The starting design is a nanobody (VHH) set against a glycosyltransferase from Gammaproteobacteria, or possibly one domain of that enzyme.

Target sequence: MTYKYPDAVLMIFCKAPIAGQVKTRLTTELTAEQAMQVHIELTYRTLQLATGSNLCPVQLWCTPSTDHPFFTVSAQIWHVNIKRVGFR

Starting nanobody: EVQLVESGGGLVQAGGSLRLFCAASGFSSSDSITAWLRQAPGKRREWVALIFPLGTTLYADSVKDRFTISRDNAKNTVSLQMNSLKPEDTAIYFCARYSYTRPPLWGQGTQVTVSS

Modelled complex:
Amino acid sequence: MTYKYPDAVLMIFCKAPIAGQVKTRLTTELTAEQAMQVHIELTYRTLQLATGSNLCPVQLWCTPSTDHPFFTVSAQIWHVNIKRVGFR
Amino acid sequence: EVQLVESGGGLVQAGGSLRLFCAASGFSSSDSITAWLRQAPGKRREWVALIFPLGTTLYADSVKDRFTISRDNAKNTVSLQMNSLKPEDTAIYFCARYSYTRPPLWGQGTQVTVSS
């Protein structure tokens, strides 16, 4: 695969999708569970756009850790490396 | 023992249609993401279509406008309607279903073969 910018990296930062801890500004109109679901959909649409762009390698940078099942499945679906955010 | 069961695979002529089904007992289709992936001989597994709990969908460019993913919450099934099939769609098709709190379930796969 040939990238337009092979020496660059696109880092996508993503919090683990835990209801009540993501997209909390949406909870005036949505439940905490629905807001979490929006977070997930937006993350996947971003991954589709980034990986489909062929601009550079894509990494998913996860907080608080890479252990959440969403991240491990995402690595399998999108063929991206997952990384743990080193500093909080 | 919870597993996903794929069904509906088979042999079909190019230009034909096939409908795959993915059923599970342990995950609700309304609370989880269901993904269809496929693996052709000599290739790595690639995603094909996703349906989110809120009902929105994503498709790989190679199948967009030909494949439709849909959900039947009453039967706890997700299906993949595949139209205008091509020989390059030949693969083992897998479904994966995951909630945000559990490891994903994977099915054993169902073979789809498209003859020219």
């Amino acid at each position: 695969m040939t990238y337009k910018y092979p020496d660059a990296v696109l880092m996508i930062f993503c919090k683990a999708p835990i209801a009540g801890q993501v997209k909390t500004r949406l909870t005036t109109e949505l439940t905490a569970e629905q807001a979490m679901q929006v977070h997930i959909e937006l993350t996947y649409r971003t991954l589709q756009l980034a990986t489909g762009s062929n601009l550079c390698p894509v990494q998913l940078w996860c907080t608080p850790s890479t252990d959440h099942p969403f991240f491990t499945v995402s690595a399998q679906i999108w063929h991206v490396n997952i990384k743990r955010v080193g500093f909080r | 023992e919870v597993q996903l069961v794929e069904s509906g695979g088979g042999l079909v002529q190019a230009g034909g249609s096939l409908r795959l089904f993915c059923a599970a007992s342990g995950f609700s289709s309304s609370d989880s993401i269901t993904a269809w992936l496929r693996q052709a001989p000599g290739k790595r597994r690639e995603w094909v279509a996703l349906i989110f709990p809120l009902g929105t969908t994503l498709y790989a460019d190679s199948v967009k406008d030909r494949f439709t993913i849909s959900r039947d919450n009453a039967k706890n099934t997700v299906s993949l309607q595949m139209n205008s099939l091509k020989p390059e769609d030949t693969a083992i098709y897998f479904c994966a279903r995951y909630s945000y709190t559990r490891p994903p379930l994977w099915g054993q796969g169902t073979q789809v073969t498209v003859s020219s």

All structures and effects on binding described here come from a prediction model, not from the bench. Residues are numbered sequentially along each chain, without an antibody numbering scheme.

The nanobody lies across a largely helical surface. Its CDR2 follows one target helix: L50, F52, P53, L54 and L58 cover a stretch that includes the target's Q37, E41, Y44, R45 and Q48, while T56 hydrogen-bonds to E41 and the backbone of Y59 to Q48. In CDR3, Y98 and P104 rest on a second helix around the target's V73, and Y100 reaches the target's M36, Q37, I40 and H68. The framework contributes too, with W47 against the target's Q48, I77 and W78, and the nanobody's R44 and R45 beside the target's H79.

Each design changes the nanobody and is compared with its parent, the best design up to that point.

What happens with F52A and Y98L?

Prediction: The modelled interface deteriorates, and the starting design remains the parent. F52 lies against the target's E41 and Y44, and Y98 against its V73 and I77. With both rings gone, the nanobody has no reliable placement. Lost packing surface is a plausible cause, though the two changes cannot be judged separately.

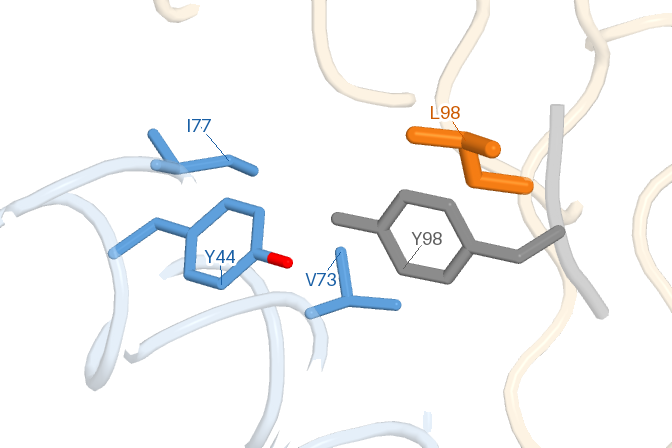
Y98L is shown near the target's Y44, V73 and I77, with the old side chain gray, the new one orange and target residues blue. The close-ups each come from a single predicted structure, whose polar contacts are dashed; the description keeps to bonds found in a majority of the models.

How does a design with L58M and Y98G fare?

Prediction: Computed binding is about the same, so the parent stays. Methionine, also long and nonpolar, keeps the leucine's contacts with the target's Y44, R45, Q48 and W78. Glycine at 98 gives up V73 and I77 and makes no lasting contact. The tyrosine thus appears dispensable here, unless the methionine offsets its loss.

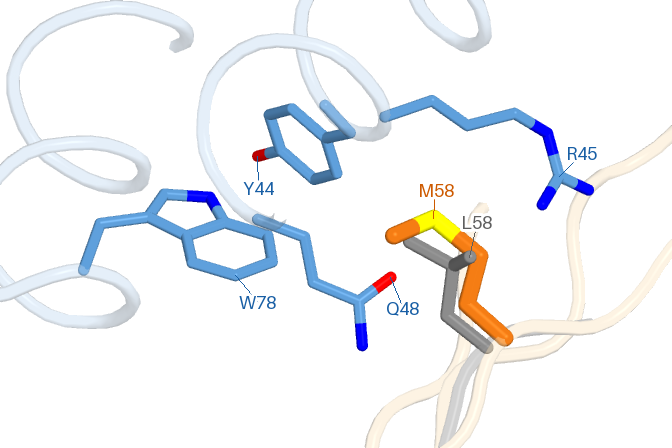
L58M is shown with the target's Y44, R45, Q48 and W78.

What do Y59T, Y98N and Y100T do together?

Prediction: The combination is predicted to boost binding and becomes the parent. N98 trades the tyrosine's contact with target I77 for a hydrogen bond to Y44 and packing on F70, while keeping V73. T100 retains M36, I40 and the backbone bond to H68, and exchanges Q37 for P17. T59 only grazes Q48, where Y59 makes a backbone bond.

Elsewhere, the nanobody's I33, L37 and L50 gain contacts with the target's I40, I77 and W78, respectively, while L58 leaves Y44. Smaller side chains may let the surfaces settle together differently, but no single change can take the credit.

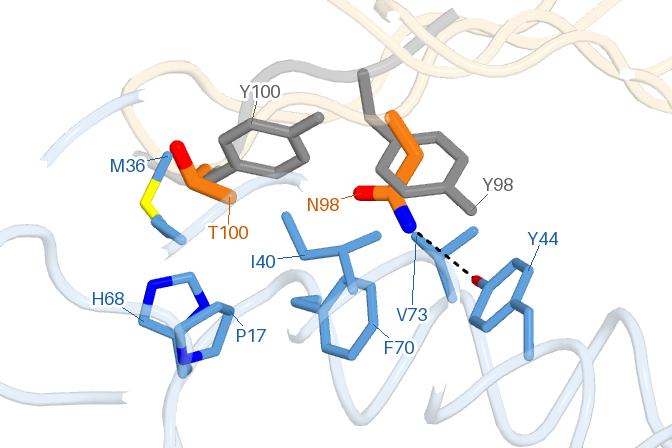
Y100T and Y98N are shown with the target's P17, M36, I40, Y44, H68, F70 and V73.

What follows from L50Y, N98L and T100R?

Prediction: The modelled interface deteriorates sharply, leaving no dependable binding arrangement, and the parent is kept. Leucine at 98 cannot make the asparagine's hydrogen bond to target Y44. Tyrosine may crowd the space L50 fills against Y44 and W78, and arginine brings a long, charged side chain to the nonpolar P17, M36 and I40. Any of these could be responsible.

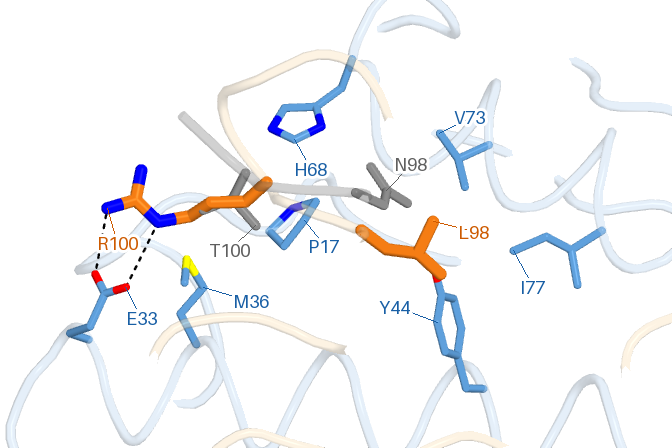
T100R and N98L are shown near target residues including P17, M36, Y44, H68 and V73.

How do D31E, L50T and L58T affect the complex?

Prediction: This set is computed to be strongly unfavorable and is dropped. The model cannot place the nanobody with confidence. D31 in CDR1 has no stable target contact in the parent, whereas L50 touches the target's Y44 and W78, and L58 its Q48 and W78. Shorter, more polar threonines probably cover those aromatic rings poorly, making them the likelier cause.

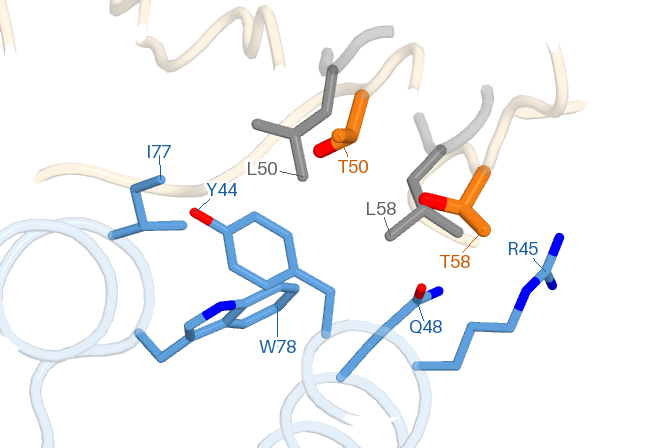
L58T and L50T are shown near the target's Y44, R45, Q48, I77 and W78.

What about D31W with F52N?

Prediction: Binding is predicted to diminish greatly, so the parent stands. Again no trustworthy pose emerges. Asparagine replaces the ring lying on the target's E41 and Y44 with a small polar group. Together with the F52A design, this suggests that position 52 needs a broad nonpolar face, although the bulky tryptophan at 31 could also interfere.

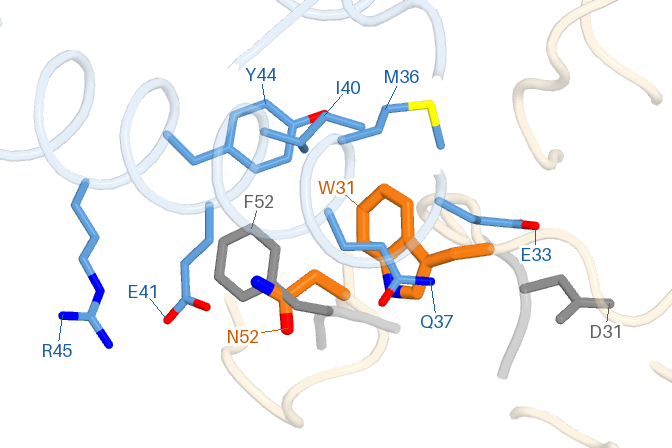
D31W and F52N are shown near target residues including E33, Q37, I40, E41 and Y44.

What is the effect of L50I and L54F?

Prediction: The modelled interface improves, and both changes pass into the new parent. Isoleucine keeps the leucine's contacts with the target's Y44 and W78 while branching closer to the backbone. F54 spreads beyond the target's Q37 to Q34 and V38, and T100 loses its backbone bond to H68. The wider reach of F54 is the more visible difference, but this pair alone cannot show which change helps.

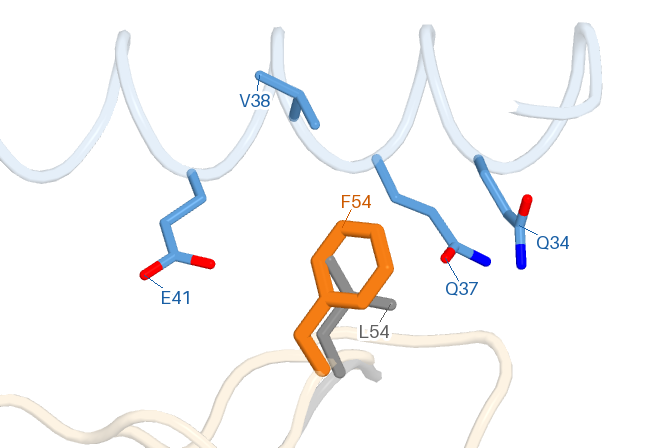
L54F is shown with the target's Q34, Q37, V38 and E41.

Where do F54L and T56G leave the design?

Prediction: Computed binding hardly moves, and the parent is unchanged. L54 falls back to the target's Q37 alone. G56 loses the threonine's hydrogen bond to E41 and merely brushes the target's E41 and R45. Neither lost interaction seems essential, which points to L50I as the likelier source of the preceding gain.

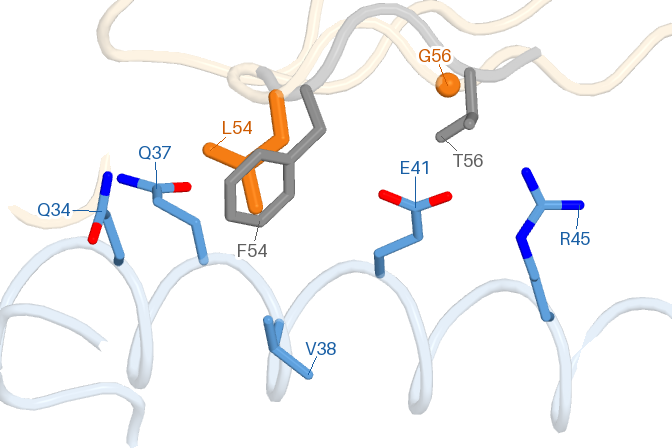
F54L and T56G are shown with the target's Q34, Q37, V38, E41 and R45.

What comes of T56Y, L58V and N98G?

Prediction: The trio is computed to be highly unfavorable and is not kept. No convincing pose remains. In this parent, N98 hydrogen-bonds to the target's Y44, S74 and the backbone of F70, none of which a glycine can do through a side chain. Yet glycine at 98 is tolerated in an earlier design, so suspicion also falls on valine, perhaps too short for the target's R45, Q48 and W78, and on the large tyrosine beside E41.

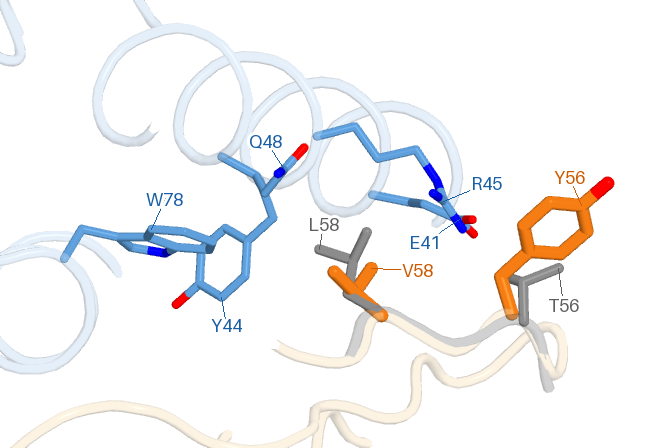
T56Y and L58V, laid onto the parent's pose, are shown near the target's E41, Y44, R45, Q48 and W78.

What does T56G do alone?

Prediction: The change is computed to be roughly neutral, and the parent keeps T56. Glycine again gives up the hydrogen bond to target E41, passing only lightly over E41 and R45. That bond apparently adds little, perhaps because water can satisfy both partners about as well.

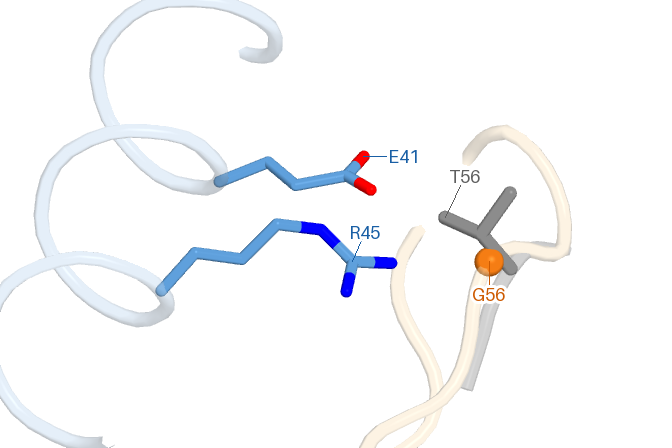
T56G is shown beside the target's E41 and R45.

What does N98F do alone?

Prediction: Phenylalanine is predicted to boost binding and is carried forward. It surrenders the asparagine's hydrogen bonds and contact with target F70, and instead packs against Y44, V73 and I77. An aromatic ring suits this nonpolar patch between the helices, and burying it is probably worth more than the polar bonds. The starting tyrosine does not contact Y44, so the hydroxyl or the surrounding residues may matter too.

Nearby, F52 gains the target's I40, L58 regains Y44, and T59 forms a backbone bond to Q48. The nanobody's I33 slips away from I40 and Y44, and I50 from W78.

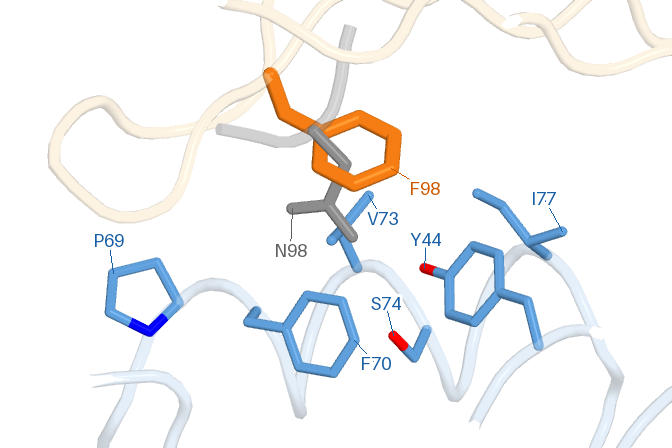
N98F is shown with target residues including Y44, F70, V73, S74 and I77.

How does F54L fare by itself?

Prediction: The modelled interface is about as good as before, so F54 stays for now. Leucine keeps the target's Q37 and loses Q34 and V38. The ring's extra contacts therefore seem to contribute little.

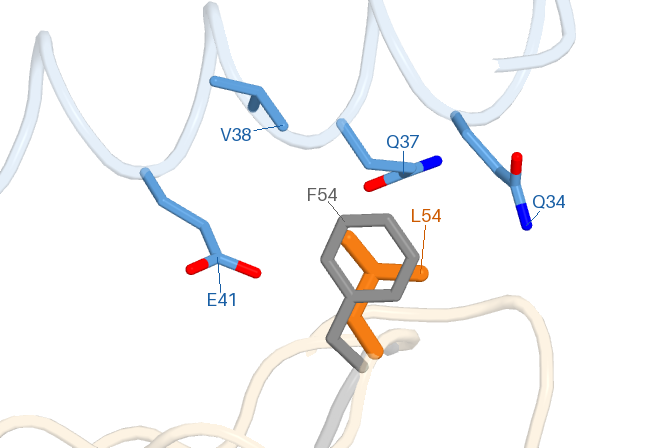
F54L is shown with the target's Q34, Q37, V38 and E41.

What happens with L58A and F98L?

Prediction: The pair is predicted to diminish binding severely and is discarded. The model finds no secure docking position. Alanine is unlikely to span the target's Y44, R45 and W78 as L58 does, and leucine lacks the flat face that F98 presents to Y44, V73 and I77. Both changes may weaken the hold on Y44, but their shares are unknown.

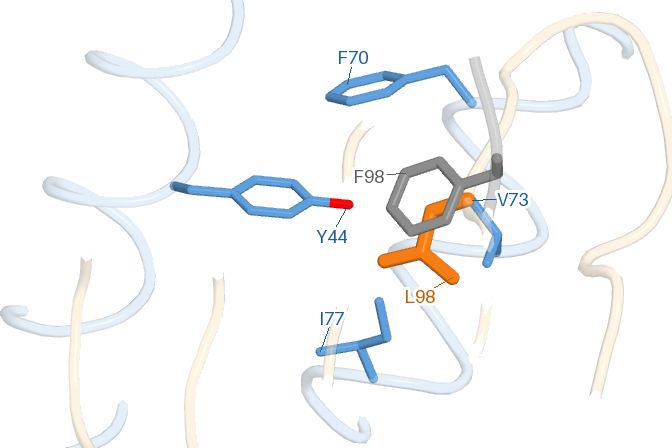
F98L, laid onto the parent's pose, is shown near the target's Y44, F70, V73 and I77.

What results from I50L, T59Y and T100Y?

Prediction: Restoring these starting residues is computed to be very unfavorable, and the parent holds. L50 still touches the target's Y44, and Y59 keeps the backbone bond to Q48. Y100 contacts M36 and I40 but loses the threonine's contact with P17 and its backbone bond to H68, which this parent has. F52 also leaves I40. These modest shifts do not fully explain so large a drop.

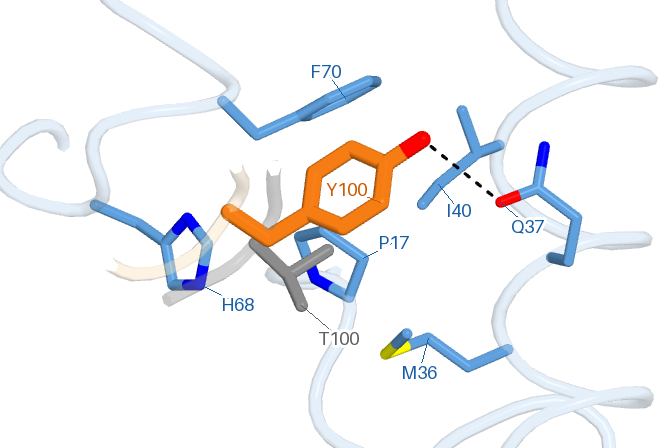
T100Y is shown with target residues including P17, M36, I40 and H68.

How do I33M and I50T play out?

Prediction: The modelled interface deteriorates markedly, and neither change is adopted. M33 in CDR1 packs against the target's I40, which I33 only skims, but T50 nearly loses Y44. F52 comes off I40 and L58 off W78. Both designs containing T50 fare badly, suggesting that this position needs a fully nonpolar side chain, though methionine might also displace F52.

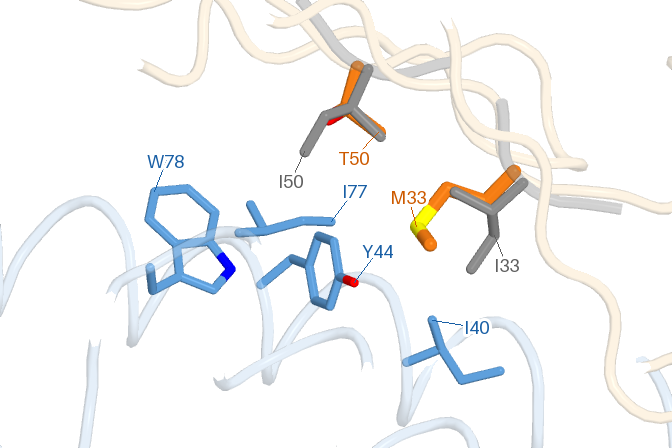
I33M and I50T are shown near the target's I40, Y44, I77 and W78.

What do P53K, F54L and P104L bring?

Prediction: Together they are predicted to boost binding, and this design becomes the parent. K53 keeps the proline's contact with target Q37 and adds a salt bridge to the negatively charged E33. L104 retains V73 and extends to Q76, while L54 contacts only Q37. The nanobody's framework D61 gains a hydrogen bond to Q48. Since F54L alone is neutral, the benefit probably comes from K53, L104 or both.

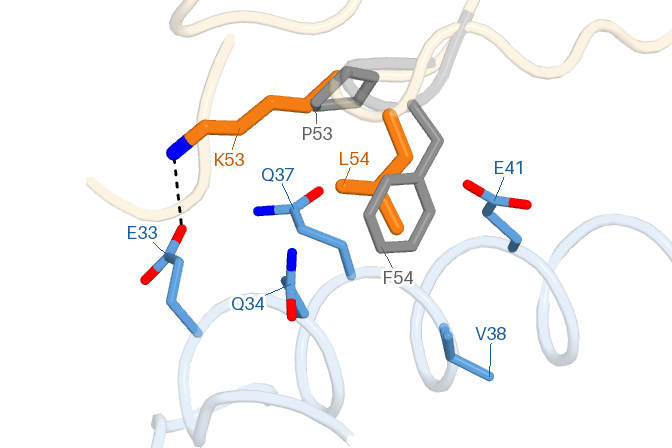
F54L and P53K are shown with the target's E33, Q34, Q37, V38 and E41.

What is the outcome of T57S and L104W?

Prediction: The pair is computed to be unfavorable, and the parent is retained. Serine preserves the backbone hydrogen bond from position 57 to the target's R45. W104 keeps V73 but swaps Q76 for I77. T100 gains packing on H68, while F52 loses I40 and D61 loses its bond to Q48. The large tryptophan may nudge the nanobody out of position, although an effect of the serine cannot be excluded.

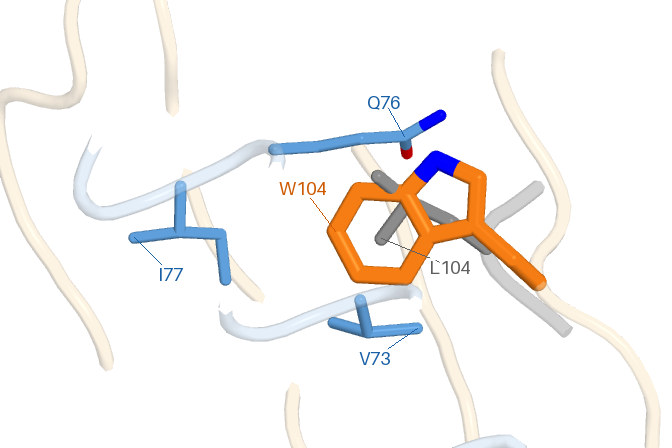
L104W is shown with the target's V73, Q76 and I77.

The best design overall is that last parent, which differs from the start by L50I, P53K, Y59T, Y98F, Y100T and P104L. It is predicted to bind far better than the starting nanobody, with a confidently modelled interface.

Final nanobody: EVQLVESGGGLVQAGGSLRLFCAASGFSSSDSITAWLRQAPGKRREWVAIIFKLGTTLTADSVKDRFTISRDNAKNTVSLQMNSLKPEDTAIYFCARFSTTRPLLWGQGTQVTVSS

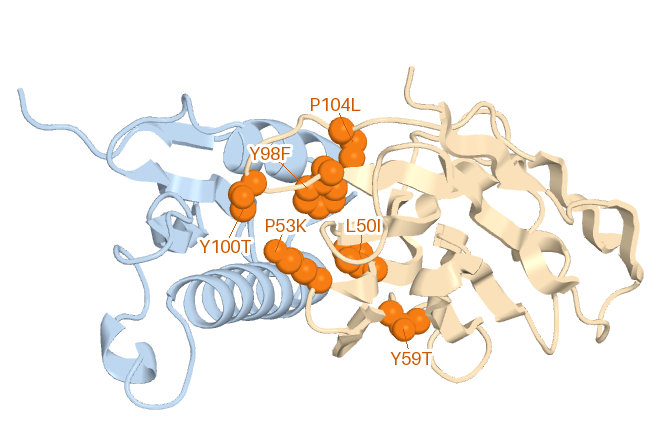
The final complex is shown with the target pale blue, the nanobody pale orange and the side chains that differ from the start as orange spheres.

The predictions favor a binder that surrounds the target's Y44 with nonpolar side chains: isoleucine at 50, phenylalanine at 52, leucine or methionine at 58, and phenylalanine at 98. Phenylalanine at 98, which also covers the target's V73 and I77, is the only improvement demonstrated by a single change. Framework W47 continues this surface over the target's I77 and W78.

Around that core, the favored combination has threonines at 59 and 100, a lysine at 53 facing the target's E33, and a leucine at 104 against its V73 and Q76. Positions 54 and 56 are more forgiving, accepting leucine or phenylalanine and threonine or glycine, respectively.

The predictions weigh against small or polar residues at 52, short ones at 58, threonine or tyrosine at 50, leucine at 98, and bulky residues at 100 or 104, although each of these is tested only alongside other changes. On this target, well-fitted packing around Y44 appears to count for more than additional hydrogen bonds.